# Designing a minibinder against a DUF2000 domain-containing protein

The target is a DUF2000 domain-containing protein from Lactobacillales.

Target sequence: MRRNVIVLEKHLHPGEVGNVSAILMGQMVKKEAALFSDDTILDLNGVQHAGIKNSTIILKAGAGQILNLADSVKANPDLISVVFSATGQSLNNQFSDYQAKIKSSSTEVTRPVGIMLSGEDSIIRSITKKFSVLQ

Starting binder: GVSKKEMQKLVEKFIKKLRKIAKSHPNAPGAKDVSLMVKAYAEDLKDLAKTNDREAFESIESSFNNMIDKYFEKWRKKLKKALKEFKKEAGFD

Folding the sequences together gives this model.
């Protein structure tokens, strides 16, 4: 069974929580399109609904813990991971500058504020068991 | 265990020591990265000072040791020593 987890820096403001989570999920779907149905799902009035197949759990952690997690999972073949950073937040709508800055930075320099993981349930649970649910 | 006020003082002392160690080899490869790593963990430690939670410390300790065991060889011995001293002073040993 597949499990999706987003781990966010615990001092993010509510708008940042939403924004970072949306960006992470969007990039994750490009890496693993099967997270969503290929079918258009319409209700009886023709309104389209999201075709998400698995739940996504949102957890919180400190900045150093997110940095370590991002580094720890980057080469793990048993899961898919995506990071978003303070660098990305500061260069919103400036994609060329953002891309250039990321490409020339170590992970530490980017200052990660969120990471999304997707993979087999027991693997993802094991990696994320120490983090608290975001409330 | 130590009081919340004592923990805040110990954390401030520890963060200052970490920053000093990070700056000890300013021209070495990785000098900027170790400083940024220390800055990130300083934020985690400030939150620890608010909770005085042993499990939170153990999670931070494990994460910190993993980073310095994998990277930052030139700073590793002093960083590990500073962590051990804080652990003892804070009553987490």
């Amino acid at each position: 069974m597949r499990r999706n987890v987003i781990v966010l820096e615990k001092h993010l403001h509510p708008g940042e929580v939403g924004n970072v989570s949306a960006i992470l999920m969007g990039q994750m779907v490009k890496k693993e399109a099967a997270l969503f149905s290929d079918d258009t799902i319409l209700d009886l009035n023709g309104v389209q609904h999201a075709g998400i197949k698995n739940s996504t759990i949102i957890l919180k952690a400190g900045a150093g813990q997110i940095l370590n997690l991002a580094d720890s999972v980057k080469a793990n073949p048993d899961l898919i991971s995506v990071v978003f950073s303070a660098t990305g937040q500061s260069l919103n709508n400036q994609f060329s500058d953002y891309q250039a800055k990321i490409k020339s930075s170590s992970t530490e320099v980017t200052r990660p504020v969120g990471i999304m993981l997707s993979g087999e349930d027991s693997i993802i649970r094991s990696i994320t068991k120490k983090f608290s649910v975001l409330q | 265990g130590v009081s919340k006020k004592e923990m805040q003082k110990l954390v401030e002392k520890f963060i200052k020591k970490l920053r000093k160690i990070a700056k000890s080899h300013p021209n070495a490869p990785g000098a900027k990265d170790v400083s940024l790593m220390v800055k990130a963990y300083a934020e985690d430690l400030k939150d620890l000072a608010k909770t005085n939670d042993r499990e939170a410390f153990e999670s931070i300790e494990s994460s910190f040791n993993n980073m310095i065991d994998k990277y930052f060889e030139k700073w590793r011995k002093k960083l590990k020593k500073a962590l051990k001293e804080f652990k003892k002073e804070a009553g987490f040993d």

Every structure and every effect on binding described here comes from a computational model of the complex, not from measurement.

## 1. M67->K

Binder M67, in helix 3, rests against target L67 and N68. The predicted binding outcome for M67->K, compared with the starting binder, is a large gain.

Lysine preserves that packing and adds salt bridges to target D71 and E108, so it probably suits a greasy patch bordered by acids. Elsewhere, binder M37 now meets target L67, while binder K70 loses its bridge to D71. This variant becomes the working design.

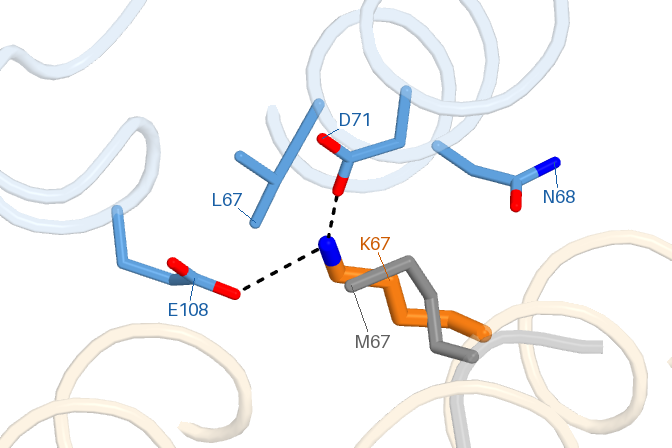
M67->K, with the old side chain gray, the new one orange, and target L67, N68, D71 and E108 blue. Each close-up shows one of several predicted models, with close polar atoms joined by dashes; the text follows the consensus of the predictions, so the two can differ.

## 2. Y41->A

Binder Y41, in helix 2, lies against target G64 and hydrogen-bonds to its backbone. The prediction for Y41->A is sharply reduced binding relative to the working design.

The model cannot place this variant reliably. Glycine leaves the target backbone exposed, and alanine is presumably unable to cover it or bond to it.

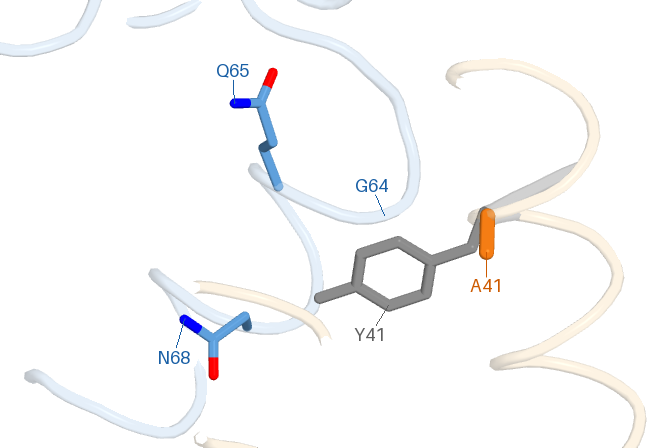
Y41->A, overlaid on the earlier pose beside target G64, Q65 and N68.

## 3. D44->L

Binder D44, in helix 2, touches target G62 and hydrogen-bonds to the backbone of A63, G64 and Q65. According to the prediction, the D44->L variant binds far worse than the working design.

No dependable complex emerges. Aspartate appears to cap the start of a target helix, accepting hydrogen bonds from free backbone amides as leucine cannot.

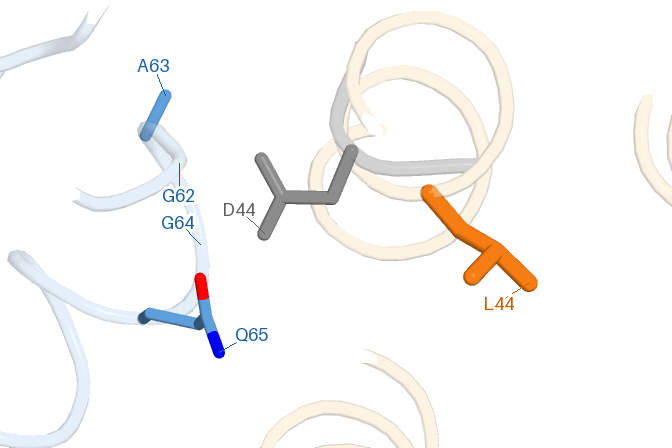
D44->L, overlaid on the earlier pose beside target G62 through Q65.

## 4. D33->Y

Binder D33, in helix 2, hydrogen-bonds to target S106 and sits against the similarly charged E108. With D33->Y, predicted affinity falls far below that of the working design.

The binding geometry becomes uncertain. Losing the bond to S106 may cost more than relieving the repulsion gains.

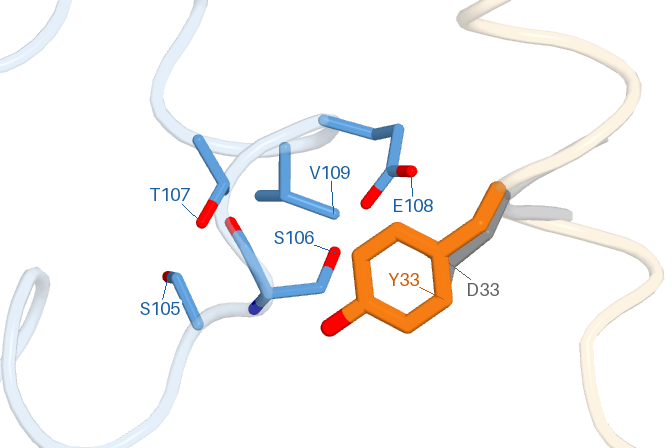
D33->Y, overlaid on the earlier pose beside target S106, E108 and V109.

## 5. Y41->S

Y41->S puts a small hydroxyl side chain in place of the binder ring that covers target G64. Binding is predicted to be greatly weakened relative to the working design.

The model finds no convincing arrangement. A hydroxyl alone seems insufficient without tyrosine's reach and flat surface.

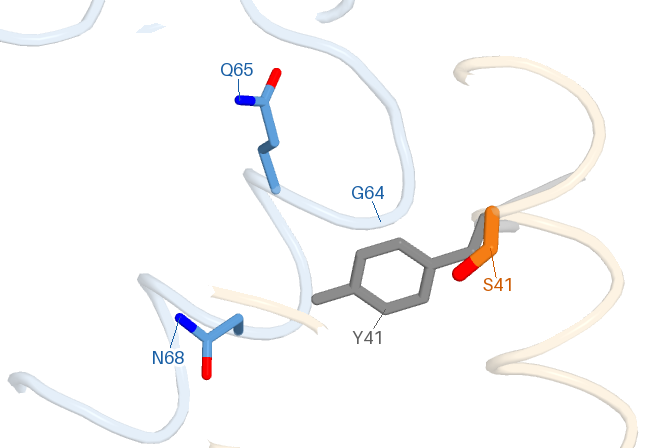
Y41->S, overlaid on the earlier pose beside target G64, Q65 and N68.

## 6. E43->N

Binder E43, in helix 2, lies near another acid, target E9. The predicted outcome for E43->N, set against the working design, is a large loss.

Asparagine makes no lasting target contact. Binder K67 loses its packing against target L67 and N68, although binder K70 regains its bridge to D71. The damage may be indirect, as the local contacts do not explain it.

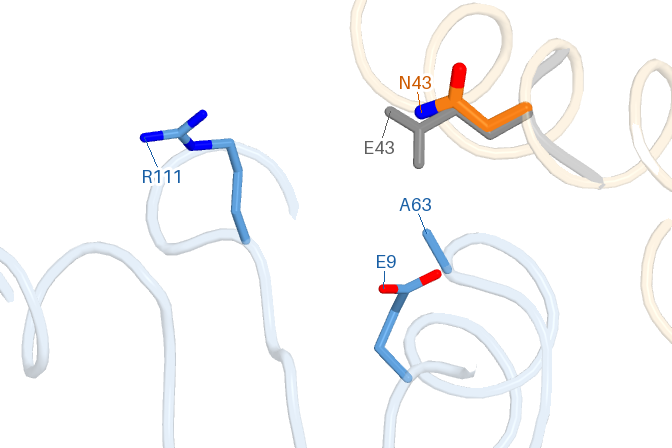
E43->N beside target E9, A63 and R111.

## 7. D44->F and D47->T

D44->F replaces the binder's apparent helix cap, while D47->T, a turn along helix 2, replaces a residue that forms a salt bridge with target K10 and a hydrogen bond with H11. The prediction is much poorer binding than the working design's.

The complex is too uncertain to interpret. Both mutations remove a well-partnered carboxylate, so either could be responsible.

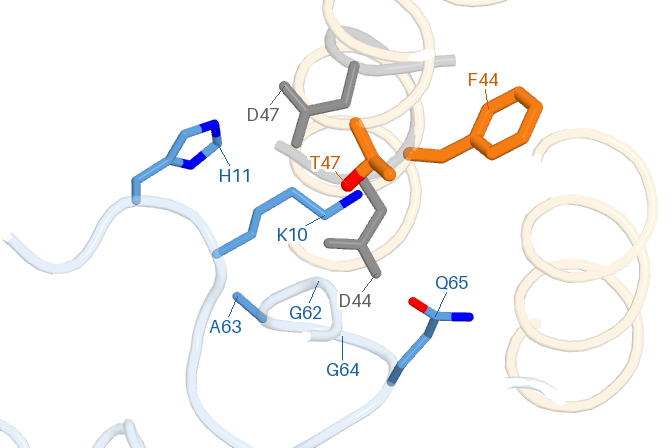
D44->F and D47->T, overlaid on the earlier pose beside target K10, H11 and G62 through Q65.

## 8. D33->G and D47->R

D33->G removes the binder side chain bonded to target S106, and D47->R reverses the charge facing target K10. According to the prediction, this variant binds far worse than the working design.

No reliable placement results. Glycine may loosen helix 2 and arginine may repel K10, but their effects cannot be separated.

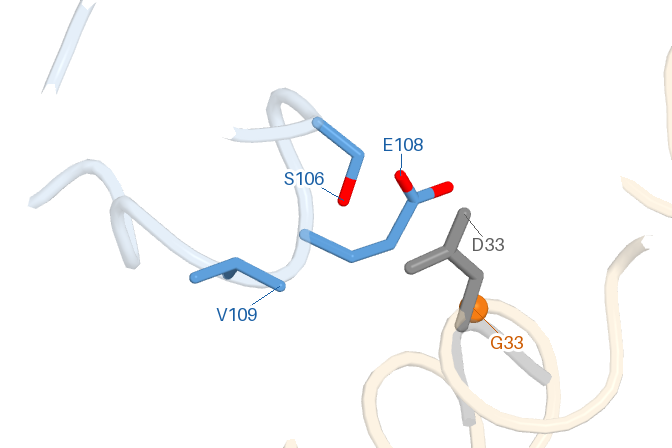
D33->G, overlaid on the earlier pose beside target S106, E108 and V109.

## 9. S59->Y

Binder S59, in helix 3, hydrogen-bonds to target Q65. When the working design is modified through S59->Y, its predicted affinity drops steeply.

The new contacts cannot be assigned with confidence. A bulky ring may not fit where serine makes a short polar contact.

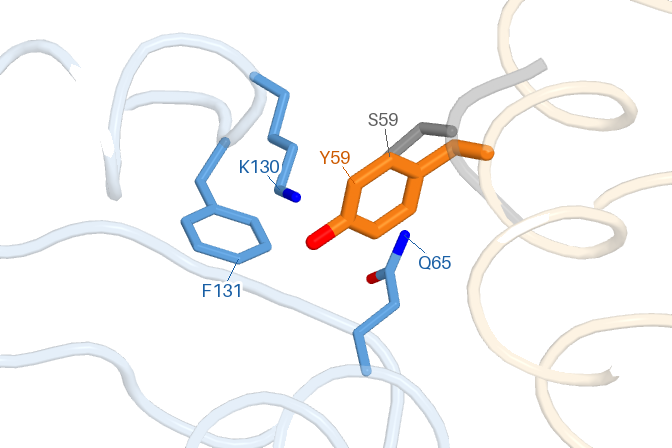
S59->Y beside target Q65, K130 and F131.

## 10. N66->H

Binder N66, in helix 3, leans on target N68 and hydrogen-bonds to both N68 and S72. For N66->H, computed binding is much weaker than in the working design.

Histidine keeps the N68 contacts but touches S72 without bonding to it. The ring may fit this polar site poorly, though so modest a change hardly explains the size of the loss.

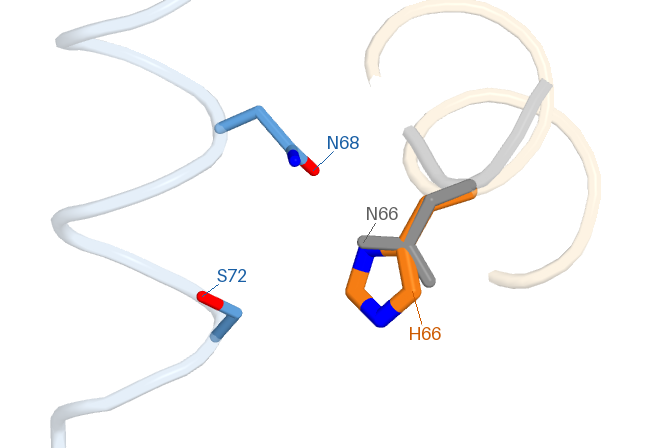
N66->H beside target N68 and S72.

## 11. Y41->L and S63->A

Y41->L replaces the binder ring over target G64, and S63->A alters a helix 3 residue that only grazes target G64, Q65 and N68. Compared with the working design, the predicted outcome is a large loss.

The model settles on no clear complex. Earlier variants make the missing tyrosine a likely cause, but S63->A is not tested alone.

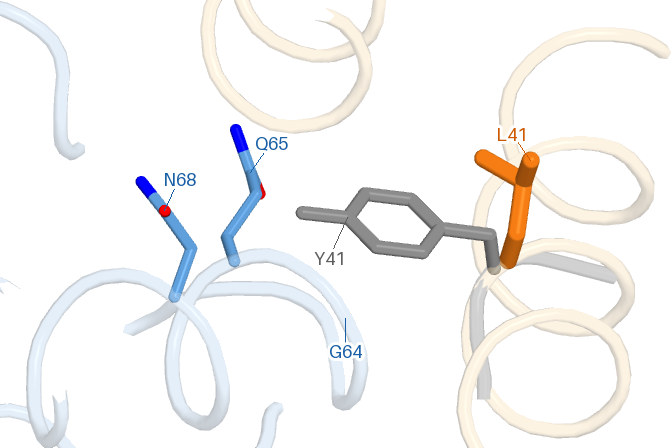
Y41->L, overlaid on the earlier pose beside target G64, Q65 and N68.

## 12. K67->G

Binder K67 lies along target L67 and N68 and pairs with D71 and E108. K67->G is predicted to reduce the working design's binding severely.

The variant has no trustworthy docked position. Glycine offers neither packing nor charge, and may also destabilize helix 3.

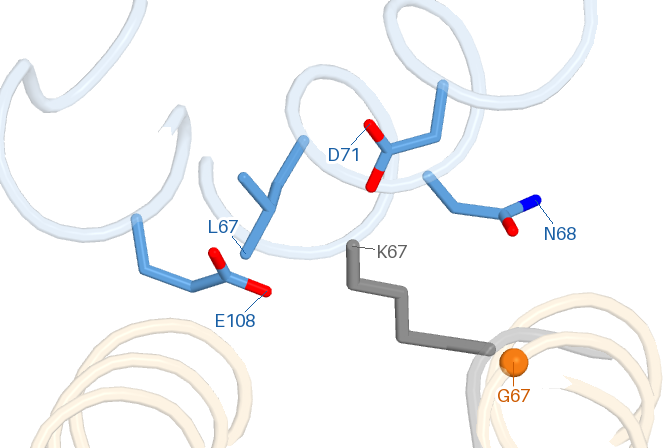
K67->G, overlaid on the earlier pose beside target L67, N68, D71 and E108.

## 13. N66->Q

N66->Q lengthens the binder amide that bonds to target N68 and S72. According to the prediction, this variant binds worse than the working design.

Glutamine holds on to N68 but loses S72, while binder K70 pairs with target D71 and approaches the positive K74. Retaining an amide may explain why the loss is milder than with histidine.

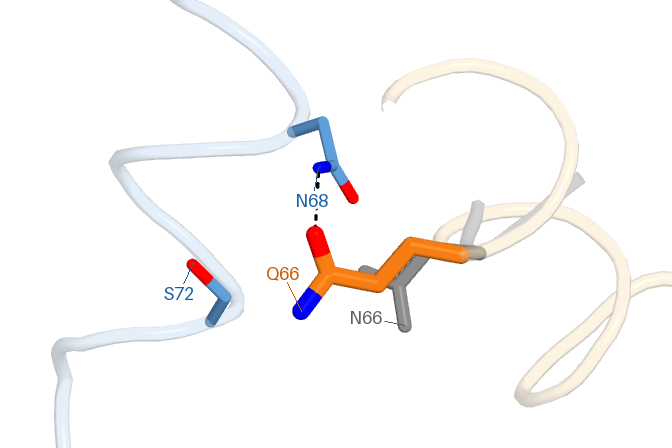
N66->Q beside target N68 and S72.

## 14. D44->A

D44->A removes the binder carboxylate bonded to the target backbone from A63 to Q65. Predicted affinity falls far below the working design's.

The binder's position is again unresolved. Since a small replacement fails as larger ones do, lost hydrogen bonds are a likelier cause than crowding.

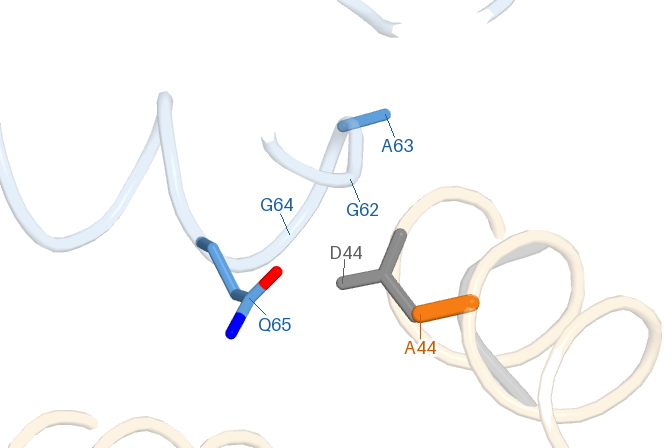
D44->A, overlaid on the earlier pose beside target G62 through Q65.

## 15. N66->R and Y71->F

N66->R puts a long, positive side chain opposite target N68 and S72, while Y71->F removes the hydroxyl from a binder loop residue resting on target D71. Modelled binding is greatly weakened relative to the working design.

No credible interface is available to inspect. Arginine may be too large, consistent with other replacements of N66, but phenylalanine could also contribute.

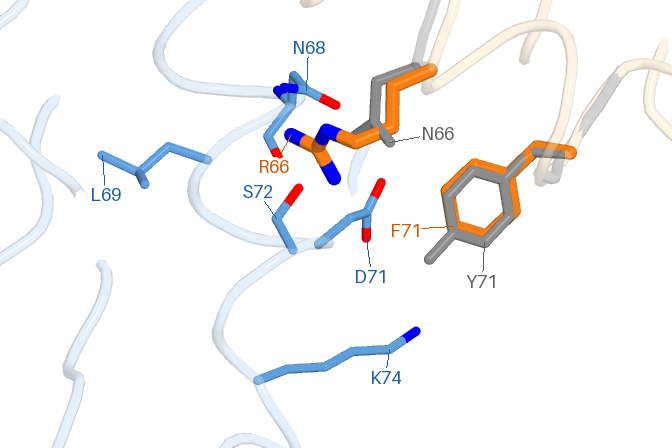
N66->R and Y71->F, overlaid on the earlier pose beside target N68, D71, S72 and K74.

## 16. I60->Y and N66->K

I60->Y enlarges a binder helix 3 residue that just brushes target Q65, and N66->K replaces the amide bonded to target N68 and S72. The predicted outcome, against the working design, is a large loss.

The model cannot dock this variant with confidence. Position 66 may again resist a longer side chain, or the new ring may disturb helix packing.

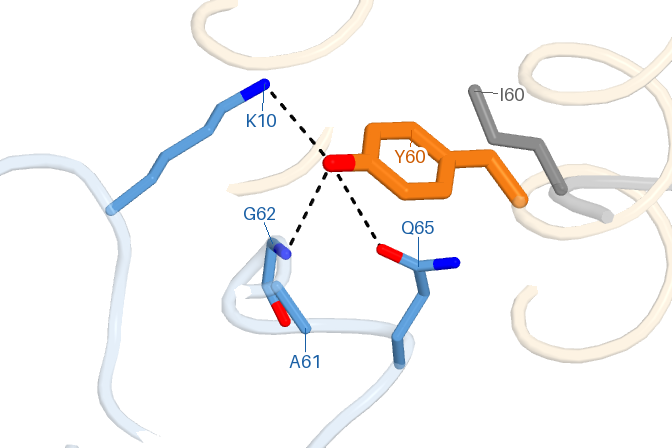
I60->Y beside target K10, A61, G62 and Q65.

## 17. L45->F and K67->Y

L45->F changes a binder helix 2 residue with no persistent target contact. K67->Y replaces the lysine that rests on target L67 and N68 and bridges to D71 and E108. The prediction is enhanced binding relative to the working design, and both mutations are kept.

Binder Y67 spreads across target L67, N68, D71 and E108 and hydrogen-bonds to E108. Binder K70 resumes its salt bridge with D71, while N66 loses its packing on N68 and its bond to S72. Broader packing by tyrosine may account for the gain, but F45, though still without a regular target contact, could help from within the binder.

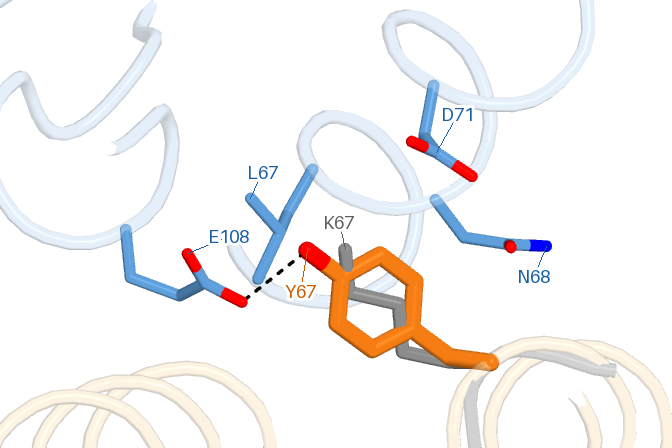
K67->Y beside target L67, N68, D71 and E108.

## The final design

The best design differs from the start by L45->F and M67->Y, and is predicted to bind far better.

Final binder: GVSKKEMQKLVEKFIKKLRKIAKSHPNAPGAKDVSLMVKAYAEDFKDLAKTNDREAFESIESSFNNYIDKYFEKWRKKLKKALKEFKKEAGFD

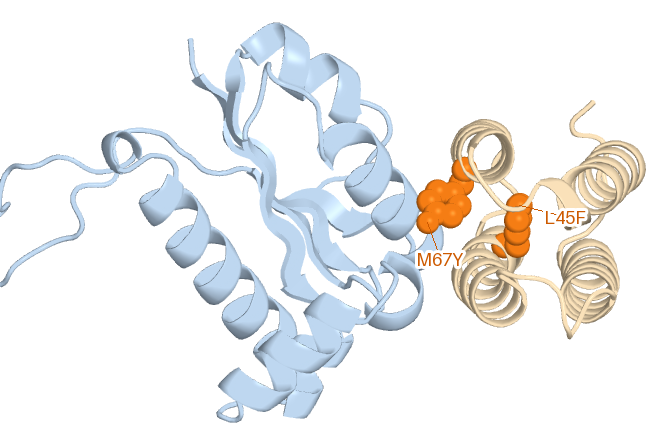
The final complex, with the target pale blue, the binder pale orange, and the changed side chains F45 and Y67 as orange spheres.

On binder helix 2, the predictions favor side chains that engage the exposed target backbone from A63 to Q65: aspartate at 44 and tyrosine at 41. Binder L36, M37 and A40 supply nearby packing, though they are not varied. The predictions also favor keeping the acids D33 and E43, despite neighboring target acids, and probably D47 opposite target K10, although it is changed only in combination.

On helix 3, they favor a small polar residue at 59 and asparagine at 66. Position 67 does best with a long side chain that covers target L67 and N68 and offers a polar tip to E108: lysine or, better still, tyrosine accompanied by F45. They disfavor nonpolar residues at 44, smaller ones at 41, glycine at 67, and added bulk at 33, 59 or 66.